The target is the dual-action ribosomal maturation protein DarP from Proteus mirabilis.

Target sequence: MAKQPEEWHYLNPEFDNTPLEEEEEEEIIWVSKSEIKRDAEALKKLGTELVELSAQELERVPLDEKLLASIKLAQKVQREARRRQIQYIGKLLRNVDEEPIRQALDKLKNRHNQQILVLHKLEDLRTRLIDGGNEVIEEVVALYPMADRQQLRTLIRNAKKEKEANKPPKSFRLLFQYLKDLSESA

Starting minibinder: QSEADEAAEEEIQATAKFFYEEFEKFMESLKEAGALSEELKEKLEDSFNKFLAAFLDEAEKAMQQ

Folding the sequences together gives this model.
């Protein structure tokens, strides 16, 4: 550390309290190297997230033409060339308002996470239908009024039979798909 | 100046895009001629990616003068 653990040590607020007093008068001017480095790495990480999107997802993010073109090139190259393109994208991001971009990314992640949570709930419901009795069937009908009780009973019965006979779980998968179709219907 | 550096970076990026587009045209012509095996494709893509990385590195060095 050439500049100086010693010189920085004297300026460190923990030992010399200098930054506390400087913060009031020189707050606007002074930015530590650590803060500048964290900002640059955050923008490079944001650039990486954008490069990892699908074409459809990328259309939902508010990007200008120069930034979009740079992201698309990065998606098409590999290894070192890709890394350098992401660095350039990070530089471009310094000159734009990143808040709308982050909000769009959060919405994409939220949809993904909500879909995953719904699927896990449907898997649990399928397990409860197979292990439980008529009470679970009525719970499903209360959640999804369009559900067909007889269809549920048939799928459950066939799934139990497949499990006991150690057969491929065709009806087990069909039951999940039926529940998924119900959850996607109004 | 900051504007001159931005213009230089934009020109470098336009050149990189041009190289990629020409590379894709070359690859497509090989594919249409029936001359693009999977082994050759992988070697050409690897070579192009190394070339593009070297170009960007050299261009960055030139800007620091």
């Amino acid at each position: 550390m050439a500049k100086q653990p010693e010189e920085w040590h004297y300026l460190n607020p923990e030992f010399d309290n200098t930054p506390l007093e400087e913060e009031e008068e020189e707050e606007i001017i002074w930015v530590s190297k650590s803060e500048i480095k964290r900002d640059a790495e955050a923008l490079k990480k944001l650039g990486t997230e954008l490069v990892e999107l699908s074409a459809q997802e990328l259309e939902r993010v508010p990007l200008d033409e120069k930034l979009l073109a740079s992201i698309k090139l990065a998606q098409k190259v590999q290894r070192e060339a890709r890394r350098r393109q992401i660095q350039y994208i990070g530089k471009l991001l310094r000159n734009v308002d990143e808040e709308p971009i982050r909000q769009a990314l959060d919405k994409l992640k939220n949809r993904h996470n909500q879909q995953i949570l719904v699927l896990h709930k449907l898997e649990d419901l399928r397990t409860r239908l197979i292990d439980g009795g008529n009470e679970v069937i009525e719970e499903v009908v209360a959640l999804y009024p369009m559900a067909d009780r007889q269809q549920l009973r048939t799928l459950i019965r066939n799934a139990k039979k497949e499990k006991e006979a150690n057969k491929p779980p065709k009806s087990f998968r069909l039951l999940f798909q039926y529940l998924k179709d119900l959850s996607e219907s109004a | 100046q900051s504007e001159a550096d931005e213009a230089a970076e934009e020109e470098i990026q336009a050149t990189a895009k041009f190289f990629y587009e020409e590379f894709e045209k070359f690859m497509e012509s090989l594919k249409e001629a029936g001359a693009l095996s999977e082994e050759l494709k992988e070697k050409l893509e690897d070579s192009f990616n190394k070339f593009l990385a070297a170009f960007l590195d050299e261009a960055e060095k030139a800007m620091q003068q």

All structures and binding outcomes described here were computed, not measured in experiments.

## Variant 1: L56D

L56D put a charge in place of a leucine on the binder's second helix. Leu56 had no assignable partner, because the starting design could not be placed reliably on DarP. The variant ranked lower and was dropped. Its placement was also uncertain, so no contact explained the loss.

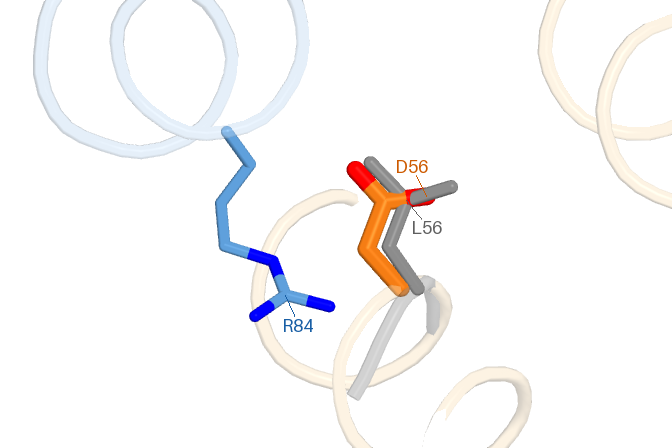
L56D beside target Arg84, with the old side chain gray, the new one orange and the target blue. The close-ups each come from a single predicted structure, whose polar contacts are dashed; the text counts only contacts that most of the models share.

## Variant 2: E9L/A53V

E9L/A53V made Glu9 on the binder's first helix and Ala53 on its second more hydrophobic; neither had known contacts. The result was expected to be a weaker binder than the start. No dependable binding mode emerged, and neither change could be blamed alone.

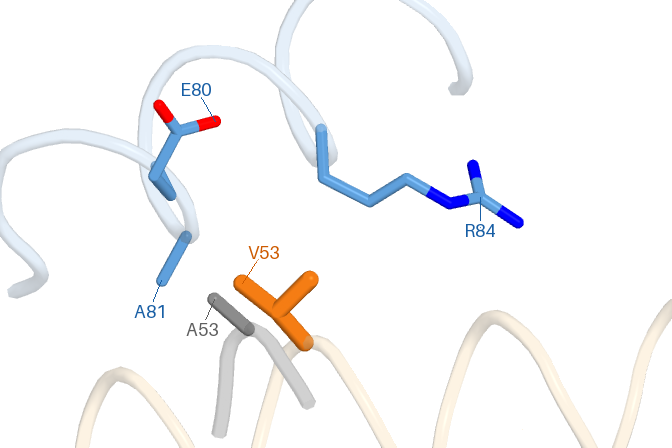
A53V with target Glu80, Ala81 and Arg84.

## Variant 3: Q13P

Q13P replaced the binder's Gln13, a first-helix residue with no established partner. This variant ranked below the start, and its docking stayed unresolved. Proline lacks a backbone amide hydrogen and may have disturbed the helix.

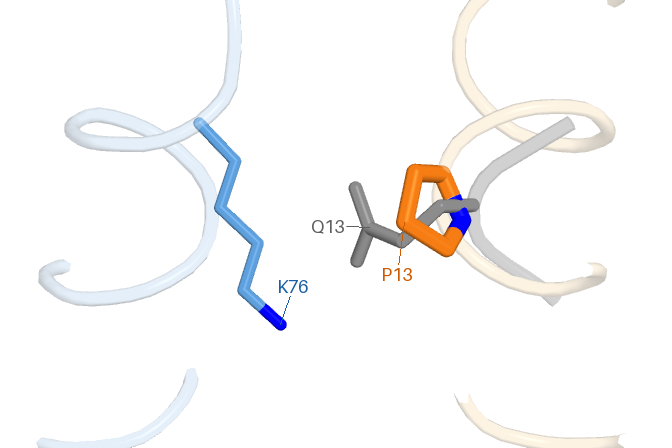
Q13P with target Lys76.

## Variant 4: E10L/Q13H

E10L/Q13H exchanged two polar first-helix residues, their contacts still undefined, for leucine and histidine. The ranking hardly moved. The complex remained uncertain, and the starting design was retained.

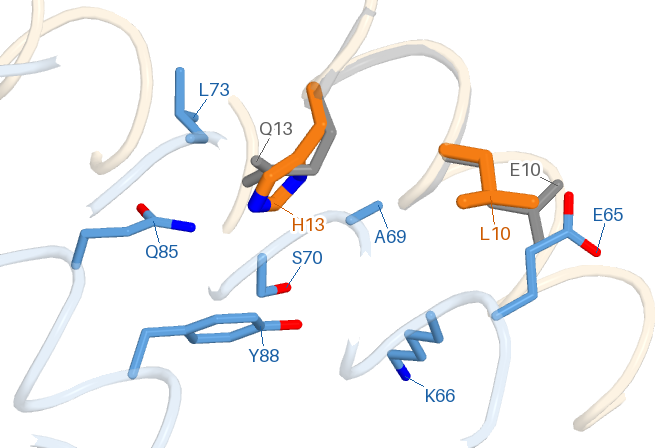
E10L/Q13H near target Lys66, Ser70, Gln85 and Tyr88.

## Variant 5: D57E

D57E lengthened the binder's Asp57, an acid on the second helix with no known partner. The variant ranked about level with the start and was not kept. The longer reach brought no reliable placement.

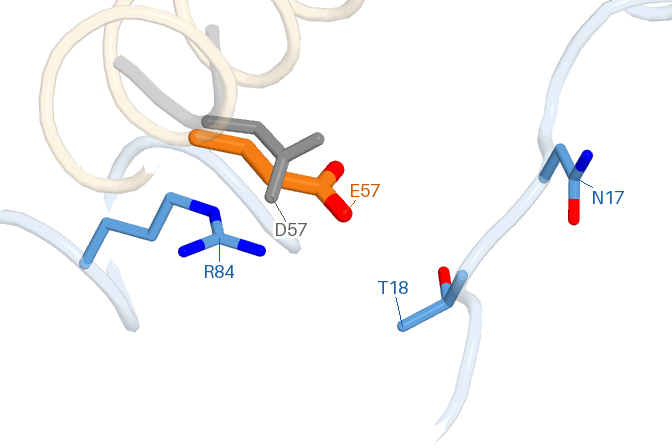
D57E with target Asn17, Thr18 and Arg84.

## Variant 6: N49Q

N49Q added a methylene group to Asn49 on the binder's second helix, whose contacts were likewise unknown. Predicted binding was essentially unchanged. The interface stayed undefined, and the start remained the best design so far.

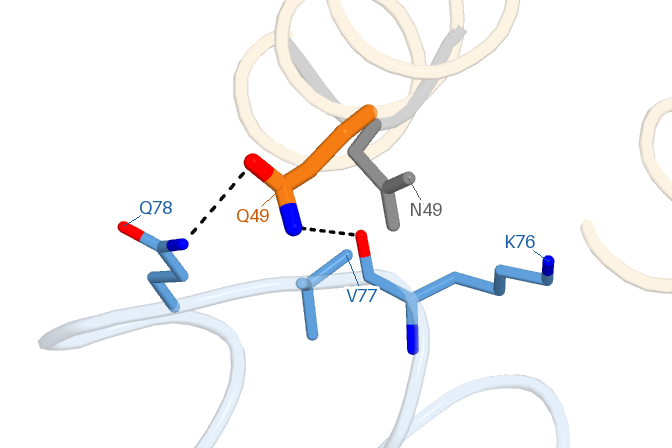
N49Q with target Lys76, Val77 and Gln78.

## Variant 7: E9I/Q13V

E9I/Q13V placed branched hydrocarbons at two first-helix positions that had no defined partners. It ranked lower than the start, again without a trustworthy complex. Both new residues branch next to the backbone, which may have cost helix stability.

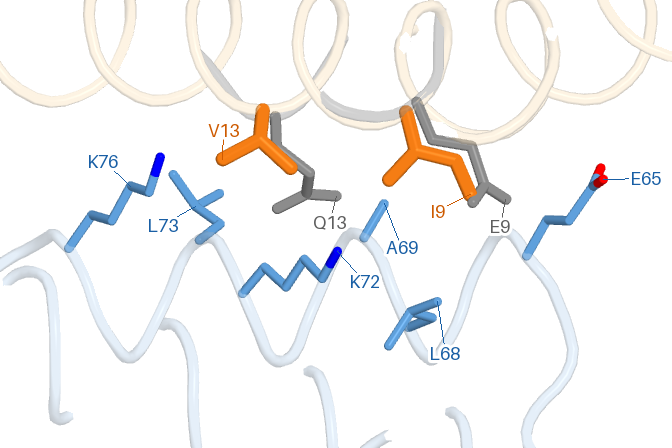
E9I/Q13V near target Ala69, Lys72, Leu73 and Lys76.

## Variant 8: K17Q

K17Q swapped the binder's first-helix Lys17, which had no assignable contacts, for a neutral amide. The variant ranked higher and became the best design so far.

The binder could now be placed on DarP, with Gln17 resting against target Ala69 and hydrogen-bonding to its backbone. That bond may have helped to locate the helix. Removing a positive charge plausibly helped too, since this target surface carries Lys66, Lys76 and Arg84.

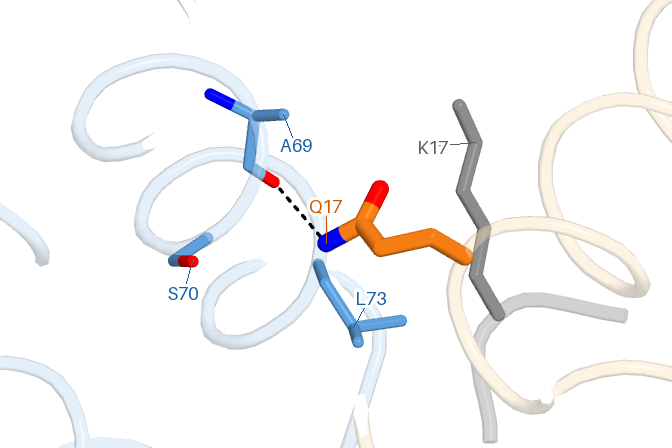
K17Q with target Ala69, Ser70 and Leu73.

## Variant 9: E45Q/N49F

E45Q/N49F altered two second-helix partners of target Lys76. Binder Glu45 had formed a salt bridge with it, while Asn49 lay against it and bonded to its backbone. The variant ranked about the same as the K17Q design and was set aside.

The binder shifted, with Gln45 hydrogen-bonding to target Arg79 and Phe49 covering target Val77, Gln78 and Ala81. Binder Glu9 also took over from Glu10 in pairing with target Lys66. Gains and losses apparently balanced.

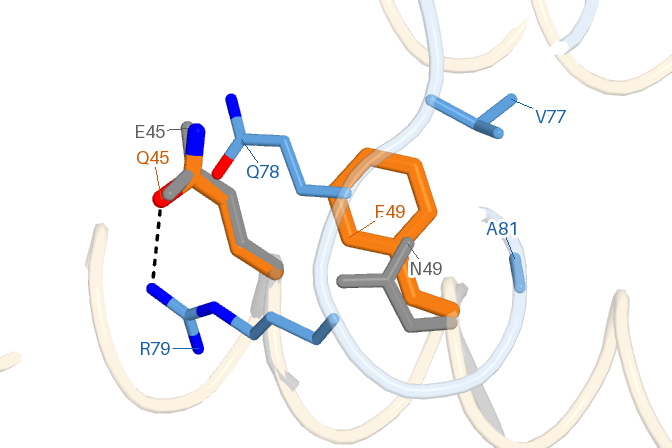
E45Q/N49F with target Val77, Gln78, Arg79 and Ala81.

## Variant 10: A53G

A53G removed the methyl group of binder Ala53, which only grazed target Val77 and Ala81. The ranking held steady, and alanine was kept. Gly53 made similarly faint contact, suggesting that the methyl group contributed little.

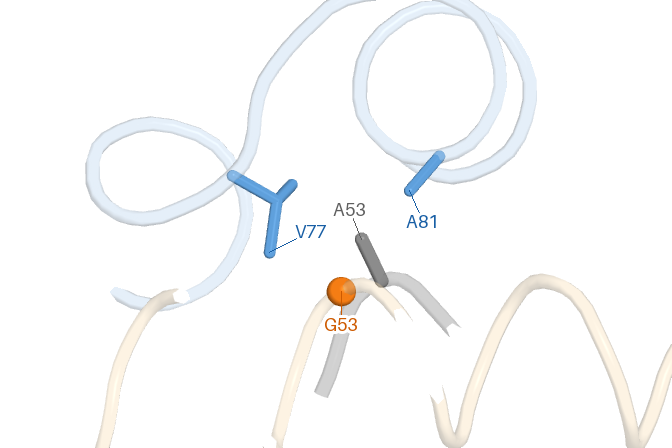
A53G with target Val77 and Ala81.

## Variant 11: Y20V/D57L

Y20V/D57L changed both binder helices. Tyr20, on the first, had leaned on target Leu73 and Lys76, and Asp57 had formed a salt bridge with target Arg84. This variant was expected to be a stronger binder, and both changes were carried forward.

Val20 kept the tyrosine's partners, and Leu57 lay against Arg84, whose hydrocarbon stem can accept nonpolar contact. The binder moved, pairing its Asp46 with target Arg79 but losing the hydrogen bond from its Gln17. A better overall fit seemed likely, although this comparison could not divide the credit.

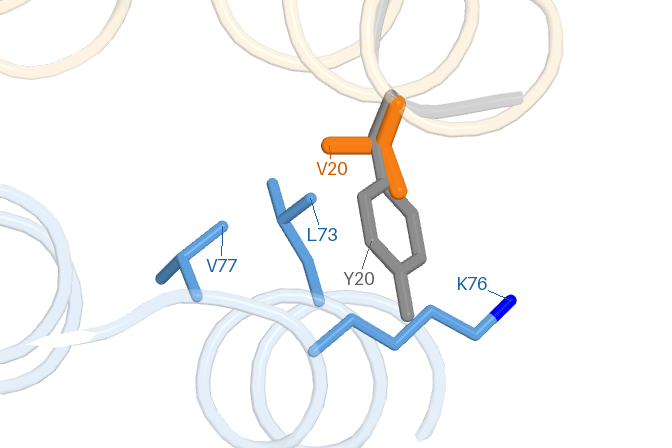
Y20V with target Leu73, Lys76 and Val77.

## Variant 12: N49Q

N49Q was now applied where binder Asn49 touched target Gln78 and hydrogen-bonded to its backbone. It ranked lower than the best design so far and was discarded. Gln49 kept the bond and also reached target Val77 and Arg79, while binder Glu10 lost its packing against target Lys66. These contacts did not clearly explain why a previously neutral change now carried a cost.

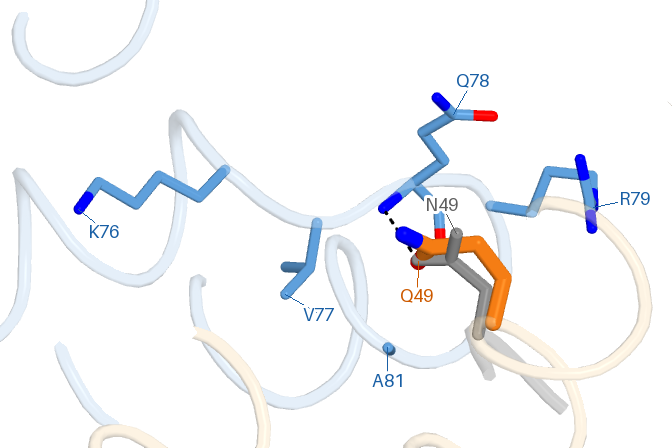
N49Q among target Lys76, Val77, Gln78, Arg79 and Ala81.

## Variant 13: A16E

A16E introduced an acid at the binder's first-helix Ala16, which had just brushed target Leu73. The variant ranked far lower, so alanine stayed. Glu16 pressed against Leu73, and binder Ala53 lost contact with target Ala81. The likely penalty was a carboxylate giving up water beside a hydrophobic side chain, with no charged partner in return.

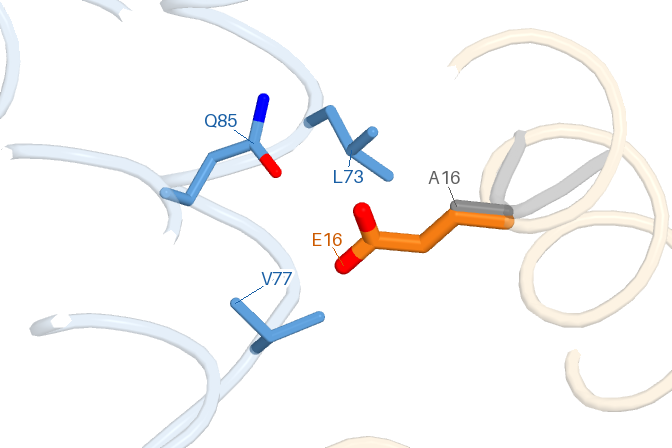
A16E with target Leu73, Val77 and Gln85.

## Variant 14: Q13E

Q13E introduced an acid at binder Gln13, which had hydrogen-bonded to target Gln85 and rested on target Tyr88. It ranked higher, and the change was kept.

Glu13 preserved both contacts and added a hydrogen bond to target Ser70. As the binder resettled, its Glu10 and Gln17 regained bonds to target Tyr88 and Ala69, respectively, although its Glu24 lost a salt bridge to target Lys76. The carboxylate probably suited this spot because hydrogen-bond donors were there to receive it.

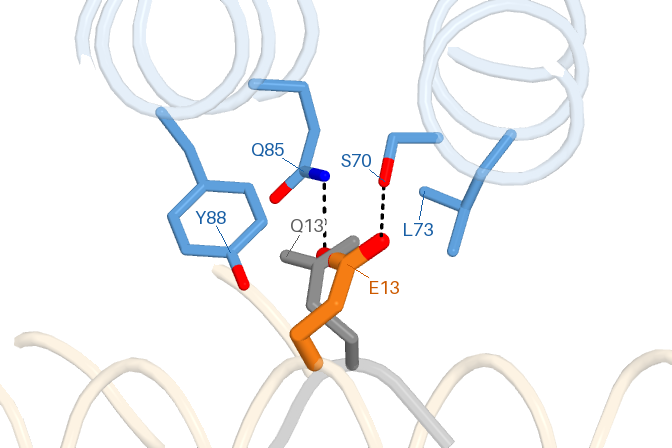
Q13E with target Ser70, Leu73, Gln85 and Tyr88.

## Variant 15: L56Q

L56Q substituted a polar amide for binder Leu56, which had sat against target Gln85. The result was expected to be a much weaker binder and was rejected. It could no longer be docked with confidence, suggesting that the leucine's nonpolar surface had helped to seat the second helix.

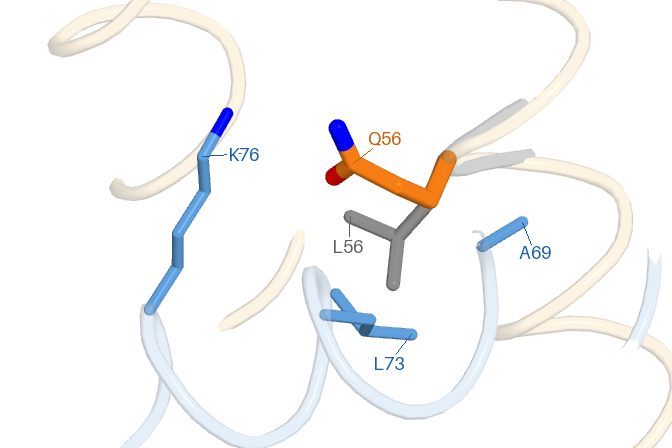
L56Q with target Ala69, Leu73 and Lys76.

## Variant 16: V20Y

V20Y restored the original tyrosine in place of binder Val20, then in contact with target Lys76. The variant ranked lower, and valine was retained.

Tyr20 touched target Lys72 and Lys76, and binder Phe48 and Asn49 gained interactions with Lys76. The added contacts did not explain the decline, though the bulky ring may have imposed a less favorable fit.

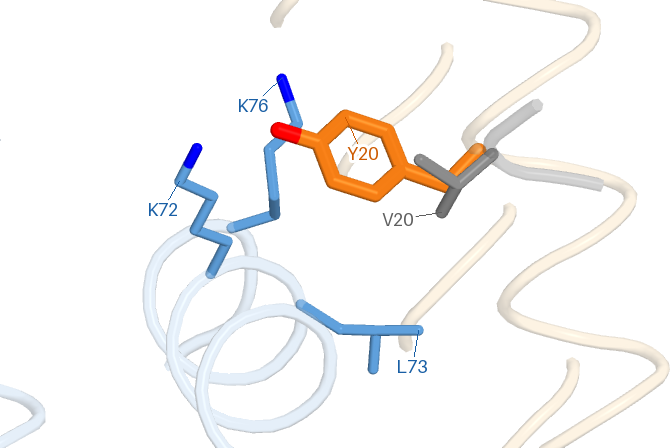
V20Y with target Lys72, Leu73 and Lys76.

## What DarP wants from a binder

The best design overall was variant 14, carrying Q13E/K17Q/Y20V/D57L. It ranked far higher than the start, and its interface was predicted with moderate confidence.

Final sequence: QSEADEAAEEEIEATAQFFVEEFEKFMESLKEAGALSEELKEKLEDSFNKFLAAFLLEAEKAMQQ

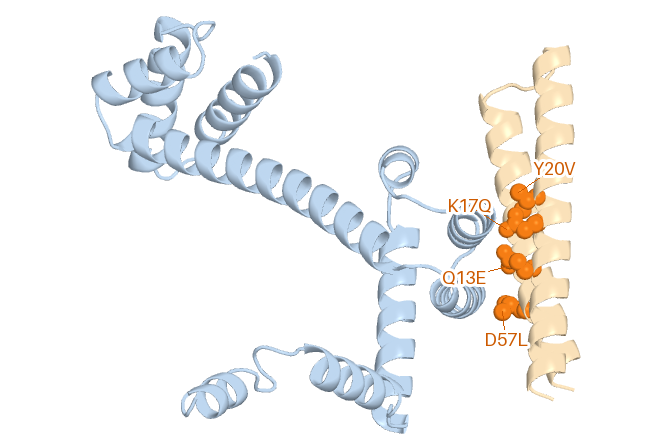
The final complex, with DarP pale blue, the binder pale orange and the side chains changed by Q13E/K17Q/Y20V/D57L as orange spheres.

On the binder's first helix, the predictions favor acids with polar partners: Glu9 with target Lys91, Glu10 with target Lys66, and Glu13 with target Ser70 and Gln85, all gathered around target Tyr88. Further along, they prefer neutral Gln17 to lysine beside target Ala69, and compact Val20 to tyrosine beside target Lys76.

On the second helix, they favor a largely nonpolar face, particularly Leu56 against target Gln85. Binder Leu52 and Ala53 meet target Val77, and Leu57 meets target Glu80 and Ala81, flanked by Asn49 at target Lys76 and a salt bridge from Glu60 to target Arg84. Binder Leu52 and Glu60 were never varied, and Leu57 was never tested alone.

The predictions disfavor polar or charged replacements at binder position 56, proline at 13, a longer amide at 49 once the interface has formed, and an acid at 16 facing target Leu73. Even on this basic surface, negative charge appears useful only where a donor or an opposite charge is positioned to meet it.